Designing a minibinder against a Chloroflexota sulfite oxidase

The target is a protein annotated as sulfite oxidase from a Chloroflexota bacterium, possibly just one domain of it. Its site is a largely helical surface, and the binder is a helical miniprotein of 94 residues.

Target sequence: MGIYVTKHHHDEAACPAGHPEMGPMLLQHLSDENAAKMGITVKGDAVVGGHDFYMILDAPSLEKVQEFMGPFIQAGSVEIMEADTCSQVVARGDCGPTAKIWTSGVPA

Starting binder: SAKLDDLYADAAFGAFQVLIIMHGSKSRRHARRRFRRLLKEKLFKRRARRMIELLEEQGMGDLARELRRLIEEEDYKGLARLLRRVMREAKARQ

Predicted complex (target, then binder):
């Protein structure tokens, strides 16, 4: 289990906001019941203006986060960063190295 | 039951992916191309196979046959409707 920070961005022209079918399906996808079936706890989610969607996930592996992010990869870009809680950082006395970022659909 | 919960979750995941393709594509040609790409994904194939097995186990063999047909025909609009129906049937039987 580990903490992951995710960022999803979609172009304004592809924005699902206000679409009557996609809203309910998004909420079902993010629901505690659905996320738990994939081993994921959604610790927080937020939409920032400019079509950016952020989550903090507790998940068993990067691969499981990638799986959970499948719909968002289809809708636009996704970045996934391995992270630590503040408690973990304080306990070890160090913020750690610069995070590796997994990015959807883009060759390195 | 746990099996009906799994069926619901697989159907919901698939329905969401297909709806995104339908509403995010500029043309039917683009939607179909994106849908063909989705059909090739290992995770999609795994979920589809599991859904078919669960549907058969739960006495919904007609829906399993329709799911196979819609995937073979690459009928993404029909698939979206079927997956929404599978969600309703799974919920109703709980």
């Amino acid at each position: 289990m580990g903490i992951y920070v995710t960022k999803h961005h979609h172009d304004e022209a592809a924005c699902p906001a206000g679409h009557p079918e996609m809203g309910p399906m998004l909420l079902q996808h993010l629901s505690d019941e659905n996320a738990a079936k994939m081993g994921i706890t959604v610790k927080g989610d937020a939409v920032v203006g400019g079509h950016d969607f952020y989550m903090i996930l507790d998940a068993p592996s990067l691969e499981k986060v990638q799986e959970f992010m499948g719909p968002f990869i289809q809708a636009g870009s996704v970045e996934i960063m391995e992270a630590d809680t503040c408690s973990q950082v304080v306990a070890r006395g160090d913020c750690g190295p610069t995070a590796k970022i997994w990015t959807s659909g883009v060759p390195a | 039951s746990a099996k009906l919960d799994d069926l619901y979750a697989d159907a919901a995941f698939g329905a969401f992916q297909v709806l995104i393709i339908m509403h995010g594509s500029k043309s039917r040609r683009h939607a179909r191309r994106r849908f063909r790409r989705l059909l090739k994904e290992k995770l999609f194939k795994r979920r589809a196979r599991r859904m078919i097995e669960l549907l058969e186990e739960q006495g919904m063999g007609d829906l399993a046959r329709e799911l196979r047909r819609l995937i073979e025909e690459e009928d993404y609009k029909g698939l979206a409707r079927l997956l929404r129906r599978v969600m309703r049937e799974a919920k109703a039987r709980q």

The site spans target residues H19 to M38 and E63 to A75, and the binder lays its first helix across it. All structures and binding outcomes here are computed, not measured. Each variant is compared with the parent sequence, the best design up to that point.

A12D is predicted to leave binding as it is. In the first helix, alanine only grazes target M25 and Q28, while aspartate rests against both. Binder A15 and L19 also gain M25, but contacts with target K37, M38 and Q74 are lost, so the changes may cancel.

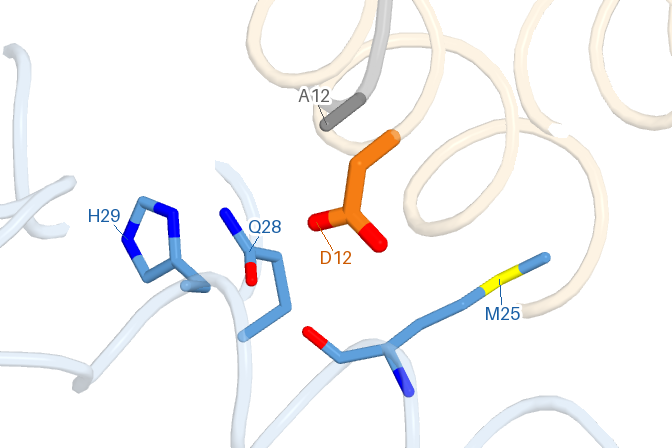
A12D beside target M25, Q28 and H29, with the old side chain gray, the new one orange and target residues blue. In every panel, a dashed line is a polar contact in that particular model; the text counts only contacts that most of the models share.

A12S with F16S seems to hurt badly, leaving no reliable model of the complex. Binder F16 normally sits against target M25, L26, H29 and P71. Replacing that ring with a small polar group is the likelier cause, though the substitutions are not separated.

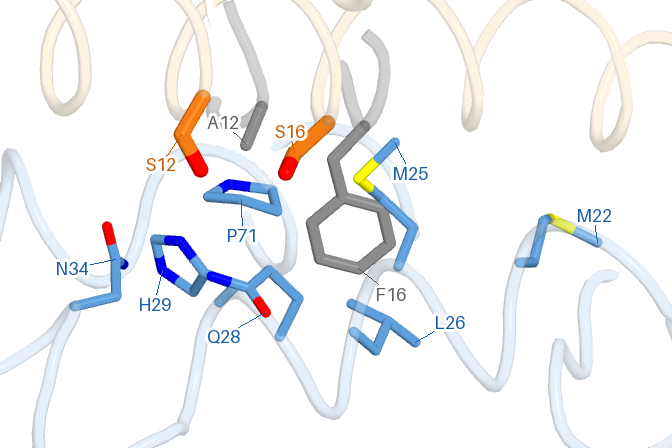
F16S and A12S with target M25, L26, Q28, H29 and P71.

With Q17E, affinity is estimated to be higher than the parent's. Glutamine in the first helix lies on target P71, and glutamate keeps that contact while reaching Q74. No salt bridge appears, so the benefit may come from a closer fit along this edge. Q17E joins the parent sequence.

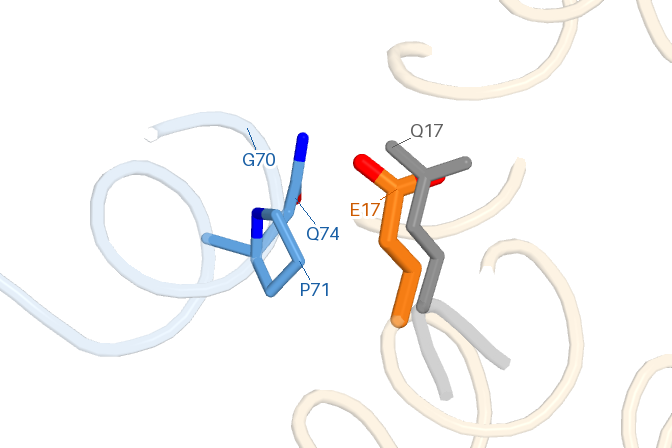
Q17E with target G70, P71 and Q74.

F13A is judged far worse in predicted binding. The ring covers target H29, M38 and P71, whereas alanine just brushes P71, presumably leaving that patch unfilled. The salt bridge from binder D6 to target K37 also goes.

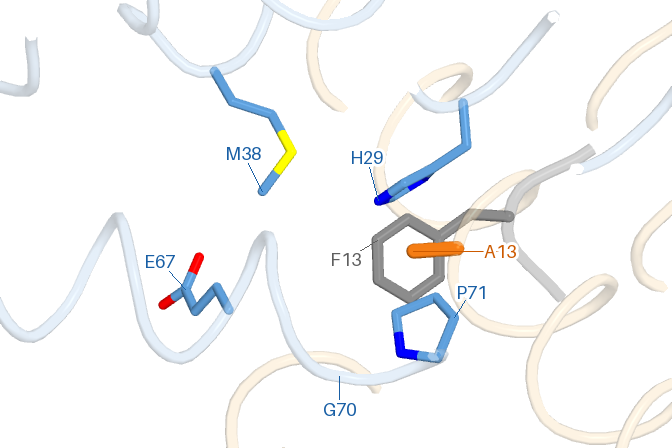
F13A with target H29, M38 and P71.

For D5P, A12G and I20K together, the prediction is a large loss of affinity, with no dependable pose. In the parent, D5 skims target K37, A12 touches Q28, and I20 nestles against P71, Q74 and A75. Lysine would put a charge on a mostly nonpolar patch, and glycine and proline can loosen a helix, so any of them could contribute.

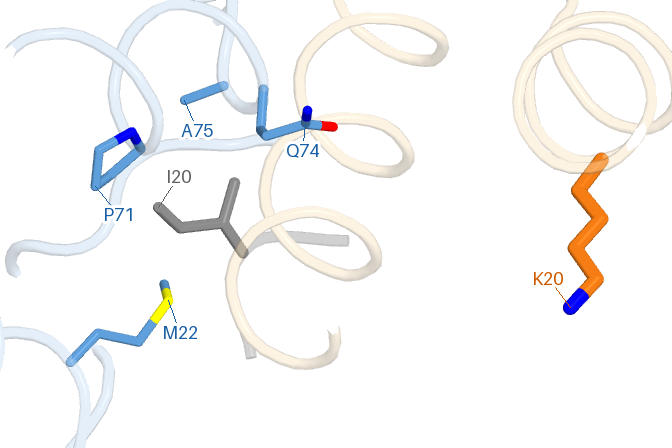
I20K, laid onto the parent's pose, with target M22, P71, Q74 and A75.

Following D6Q, the modelled complex binds about as before. Aspartate's salt bridge to target K37 becomes a glancing contact, suggesting that this ion pair contributes little.

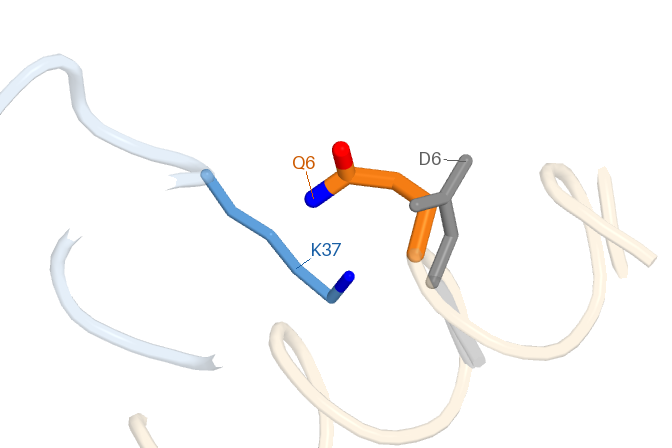
D6Q beside target K37.

D5P alone has no predicted effect on binding. Both side chains only skim target K37, and proline is often tolerated near the start of a helix. This points to A12G, I20K or the combination as the trouble in the earlier triple variant.

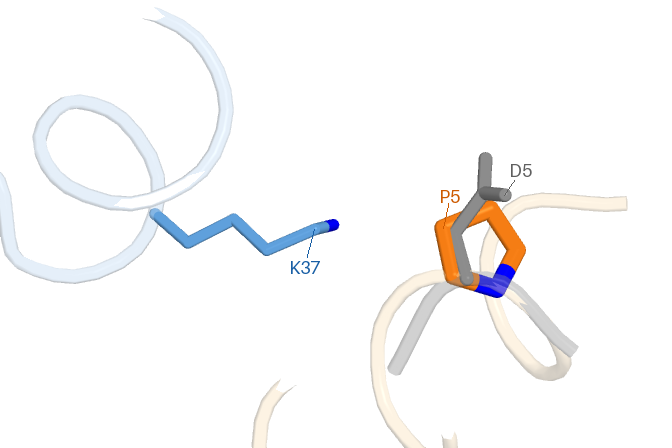
D5P beside target K37.

D5E with E41D seems to do nothing for predicted binding. The longer E5 forms a salt bridge with target K37 but approaches the like charge of E33. In a binder loop, the shorter D41 gives up the hydrogen bond to target Q74. These effects may offset each other, or all be small.

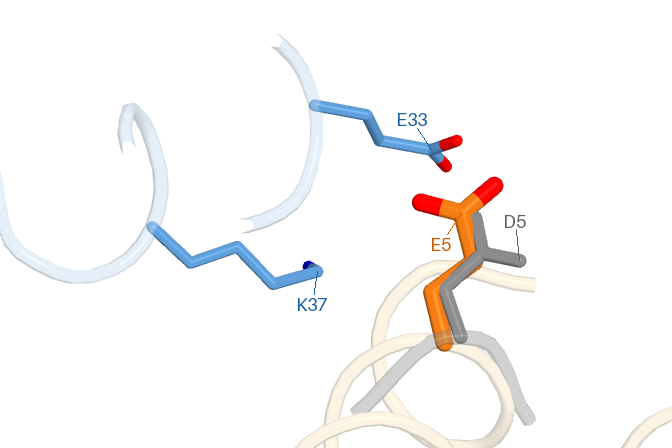
D5E with target E33 and K37.

L43M has an estimated affinity close to the parent's. In the third helix, leucine and methionine both lean on target E67, so the exchange offers little new chemistry.

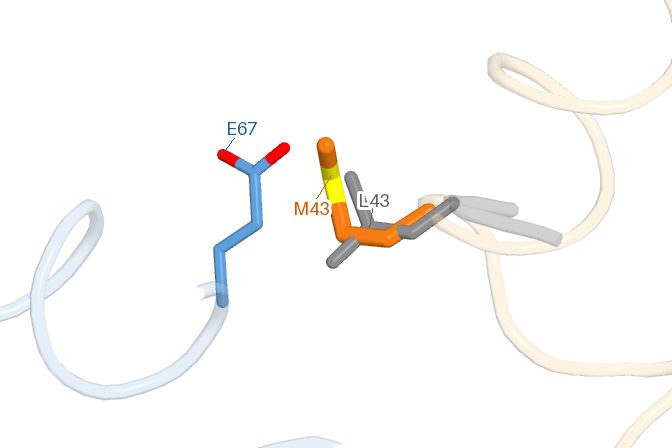
L43M beside target E67.

D6Y, A15E and F16L together are judged worse in predicted binding. Tyrosine trades the salt bridge for packing on target K37, glutamate settles against M25, and leucine keeps the partners of F16. The smaller leucine may fill that space less well, and a charge may suit the methionine poorly, but neither is tested alone. Binder Y8 and A9 also lose contacts.

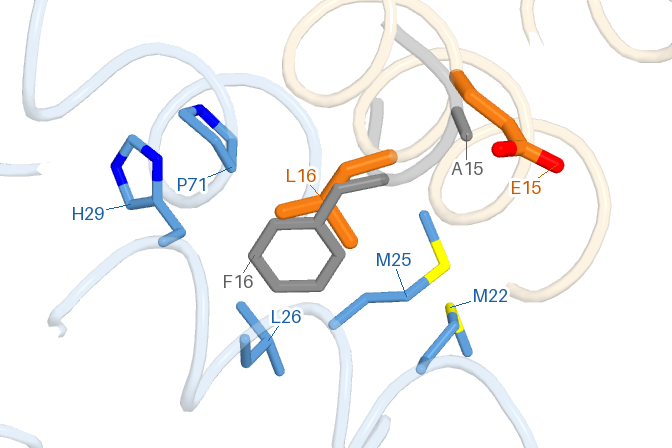
F16L and A15E with target M25, L26, H29 and P71.

For F13W with E41Q, the prediction is no change in affinity. Tryptophan retains target H29, M38 and P71 and extends to N34, E67 and F68, while glutamine loses the hydrogen bond to Q74. There is room for a larger ring, but this pairing shows no benefit from it.

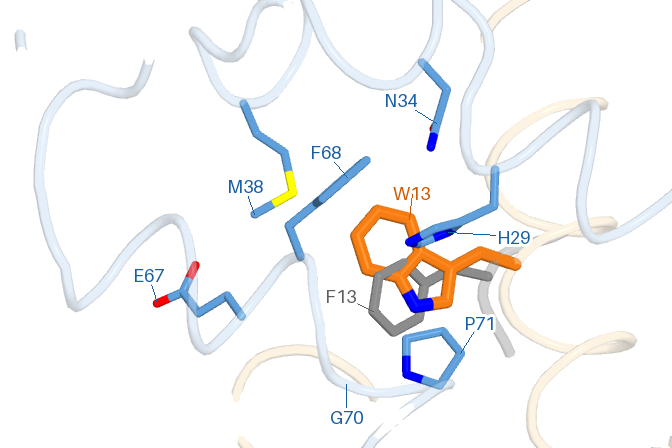
F13W with target H29, N34, M38, E67, F68 and P71.

Following A12T with F13A, the modelled complex shows improved binding. Where A12 touched target Q28, threonine packs against H29 and N34, while A13 only brushes H29 and P71. Binder D5 takes over the K37 salt bridge from D6, and Y8 hydrogen-bonds to Q28. Since F13A alone fared so poorly on the same parent, threonine makes the difference here, perhaps by letting the helix reseat where the ring was. A12T is not tested by itself, and both are carried forward.

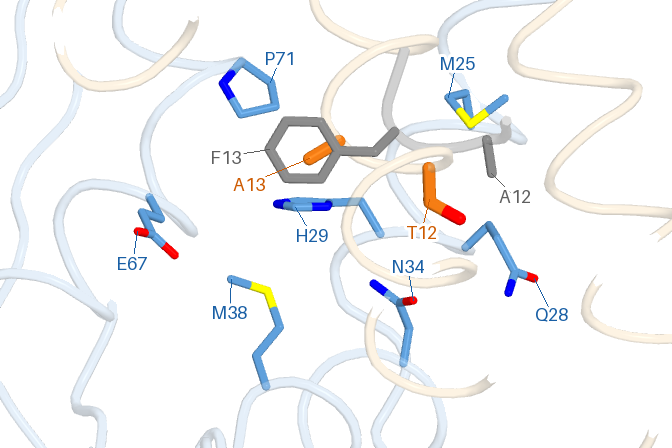
F13A and A12T with target Q28, H29, N34, M38 and P71.

R50E with M87K is predicted to weaken binding sharply. R50, in the third helix, forms a salt bridge with target E67, although it lies near K64; glutamate makes no lasting contact. In the fifth helix, lysine turns a light touch on target M25 and Q28 into a hydrogen bond to Q28. Reversing the charge opposite E67 is a plausible cause, but lysine could also be costly.

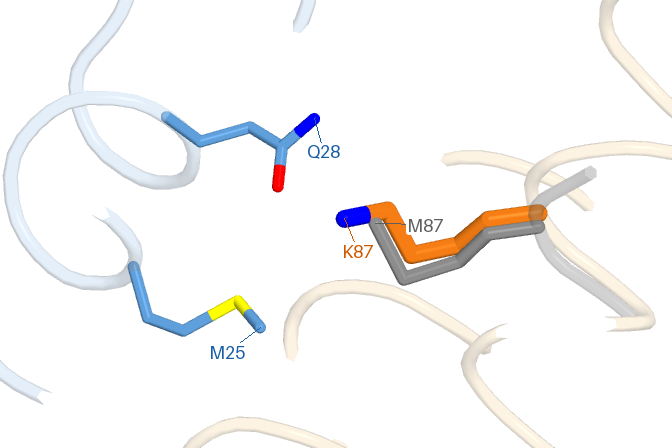
M87K with target M25 and Q28.

D6A, H23F and L67M together seem to help predicted binding. At the far end of the first helix, histidine packs against target H19 and M22 and hydrogen-bonds to E21; phenylalanine packs against all of them. D6 had only a faint contact left to lose, and binder residue 67 has no steady target contact before or after. The more hydrophobic ring is the likeliest contributor, though it is not isolated. All three enter the parent sequence.

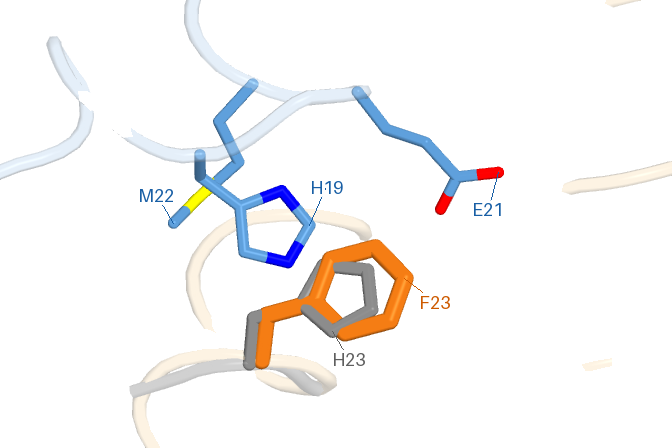
H23F with target H19, E21 and M22.

A15P has an estimated affinity far below the parent's, and its pose is unreliable. Alanine hardly touches target M25, so the likely problem is the backbone: a proline midway along the main binding helix removes a hydrogen bond and favors a kink.

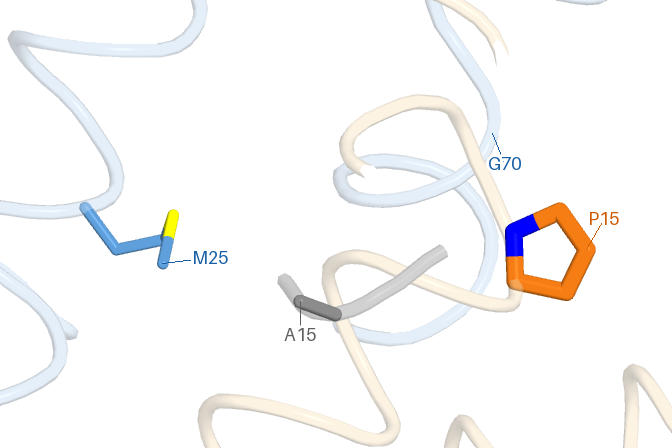
A15P, laid onto the parent's pose, with target M25 and G70.

E17W, R46I and R84F together are judged far worse in predicted binding. Tryptophan meets target G70, P71 and Q74 as glutamate did, and F84, in the fifth helix, stays on M25. I46, in the third helix, loses the salt bridge to target E63. Binder L38 and E41 also let go of Q74, possibly displaced by the bulky tryptophan, but no single cause stands out.

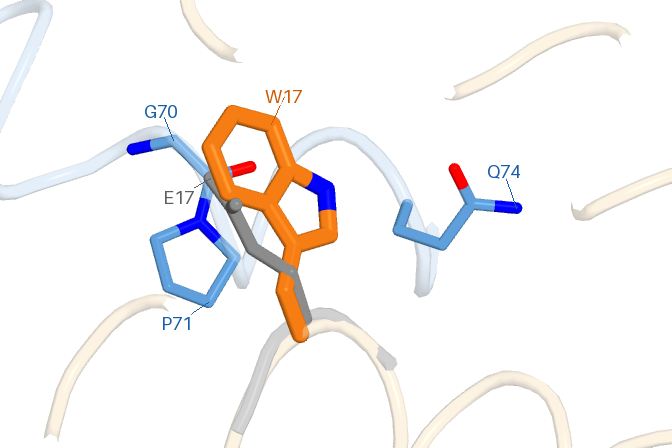
E17W with target G70, P71 and Q74.

For A9L, I20M and F23T, the prediction is a large loss of affinity. Leucine shifts from target K37 and M38 to N34, while binder T12 loses H29 and N34. Methionine keeps target M22 and A75 and finds P16, but abandons P71 and Q74, and T23 loses E21. Contacts change all along the helix, suggesting that it no longer seats the same way.

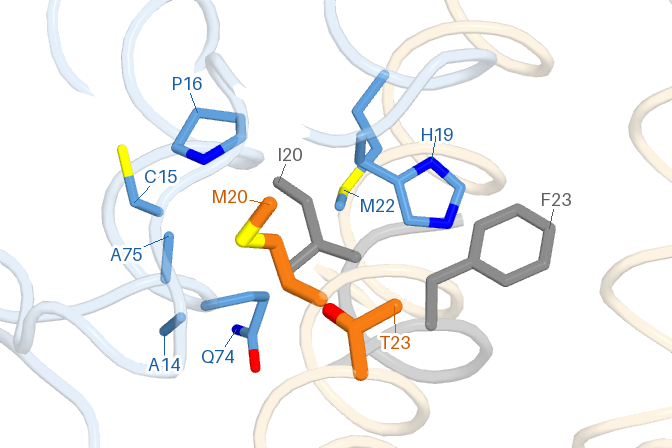
I20M and F23T with target P16, H19, M22, Q74 and A75.

Following I20D, F23Y and R84L, modelled binding is severely impaired and no trustworthy pose emerges. Aspartate would bring a charge among target M22, P71, Q74 and A75, making it the main suspect. Tyrosine adds a hydroxyl near H19, E21 and M22, and leucine replaces the arginine on M25; their effects cannot be separated.

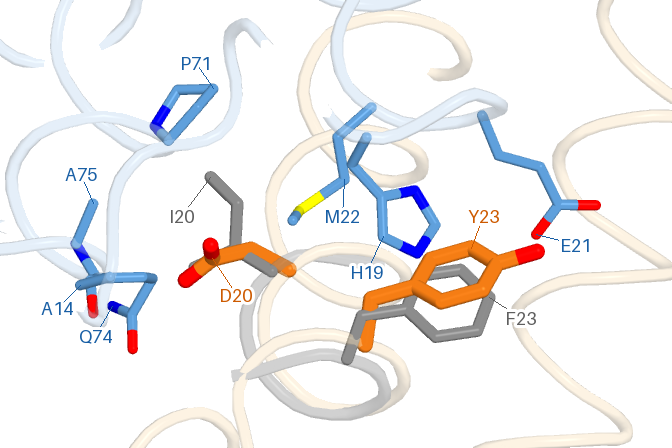
F23Y and I20D, laid onto the parent's pose, with target H19, E21, M22, P71, Q74 and A75.

The best design overall carries D6A, A12T, F13A, Q17E, H23F and L67M. Its interface is confidently modelled, and its predicted binding is far better than the starting binder's.

Final binder: SAKLDALYADATAGAFEVLIIMFGSKSRRHARRRFRRLLKEKLFKRRARRMIELLEEQGMGDLAREMRRLIEEEDYKGLARLLRRVMREAKARQ

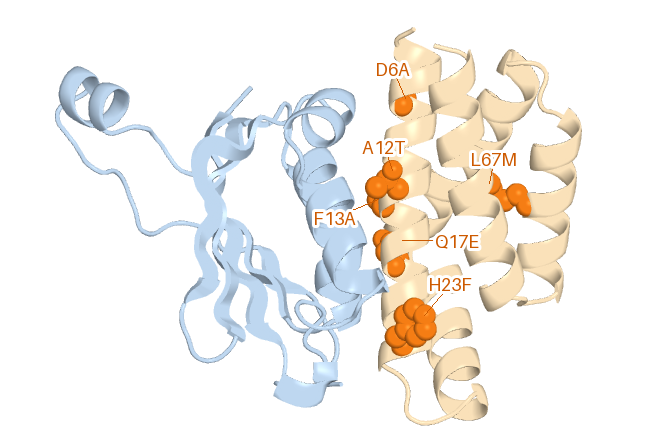
The final complex, with the target pale blue, the binder pale orange and side chains that differ from the start as orange spheres.

The predictions favor an unbroken first helix with a hydrophobic face: F16 against target M25, L26, H29 and P71, I20 against M22, P71, Q74 and A75, and F23 against H19, E21 and M22. The evidence for each comes from combined substitutions. Near target H29, they favor threonine at binder position 12 with alanine at 13; with alanine at 12, position 13 appears to need a large ring. Glutamate is favored over glutamine at 17, and the arginines at 46 and 50, facing target E63 and E67, seem worth keeping. Binder positions 5, 6, 41 and 43 look forgiving. The models argue against proline in the middle of the first helix and, less directly, against a smaller side chain at 16, a charge at 20 or an acid at 50.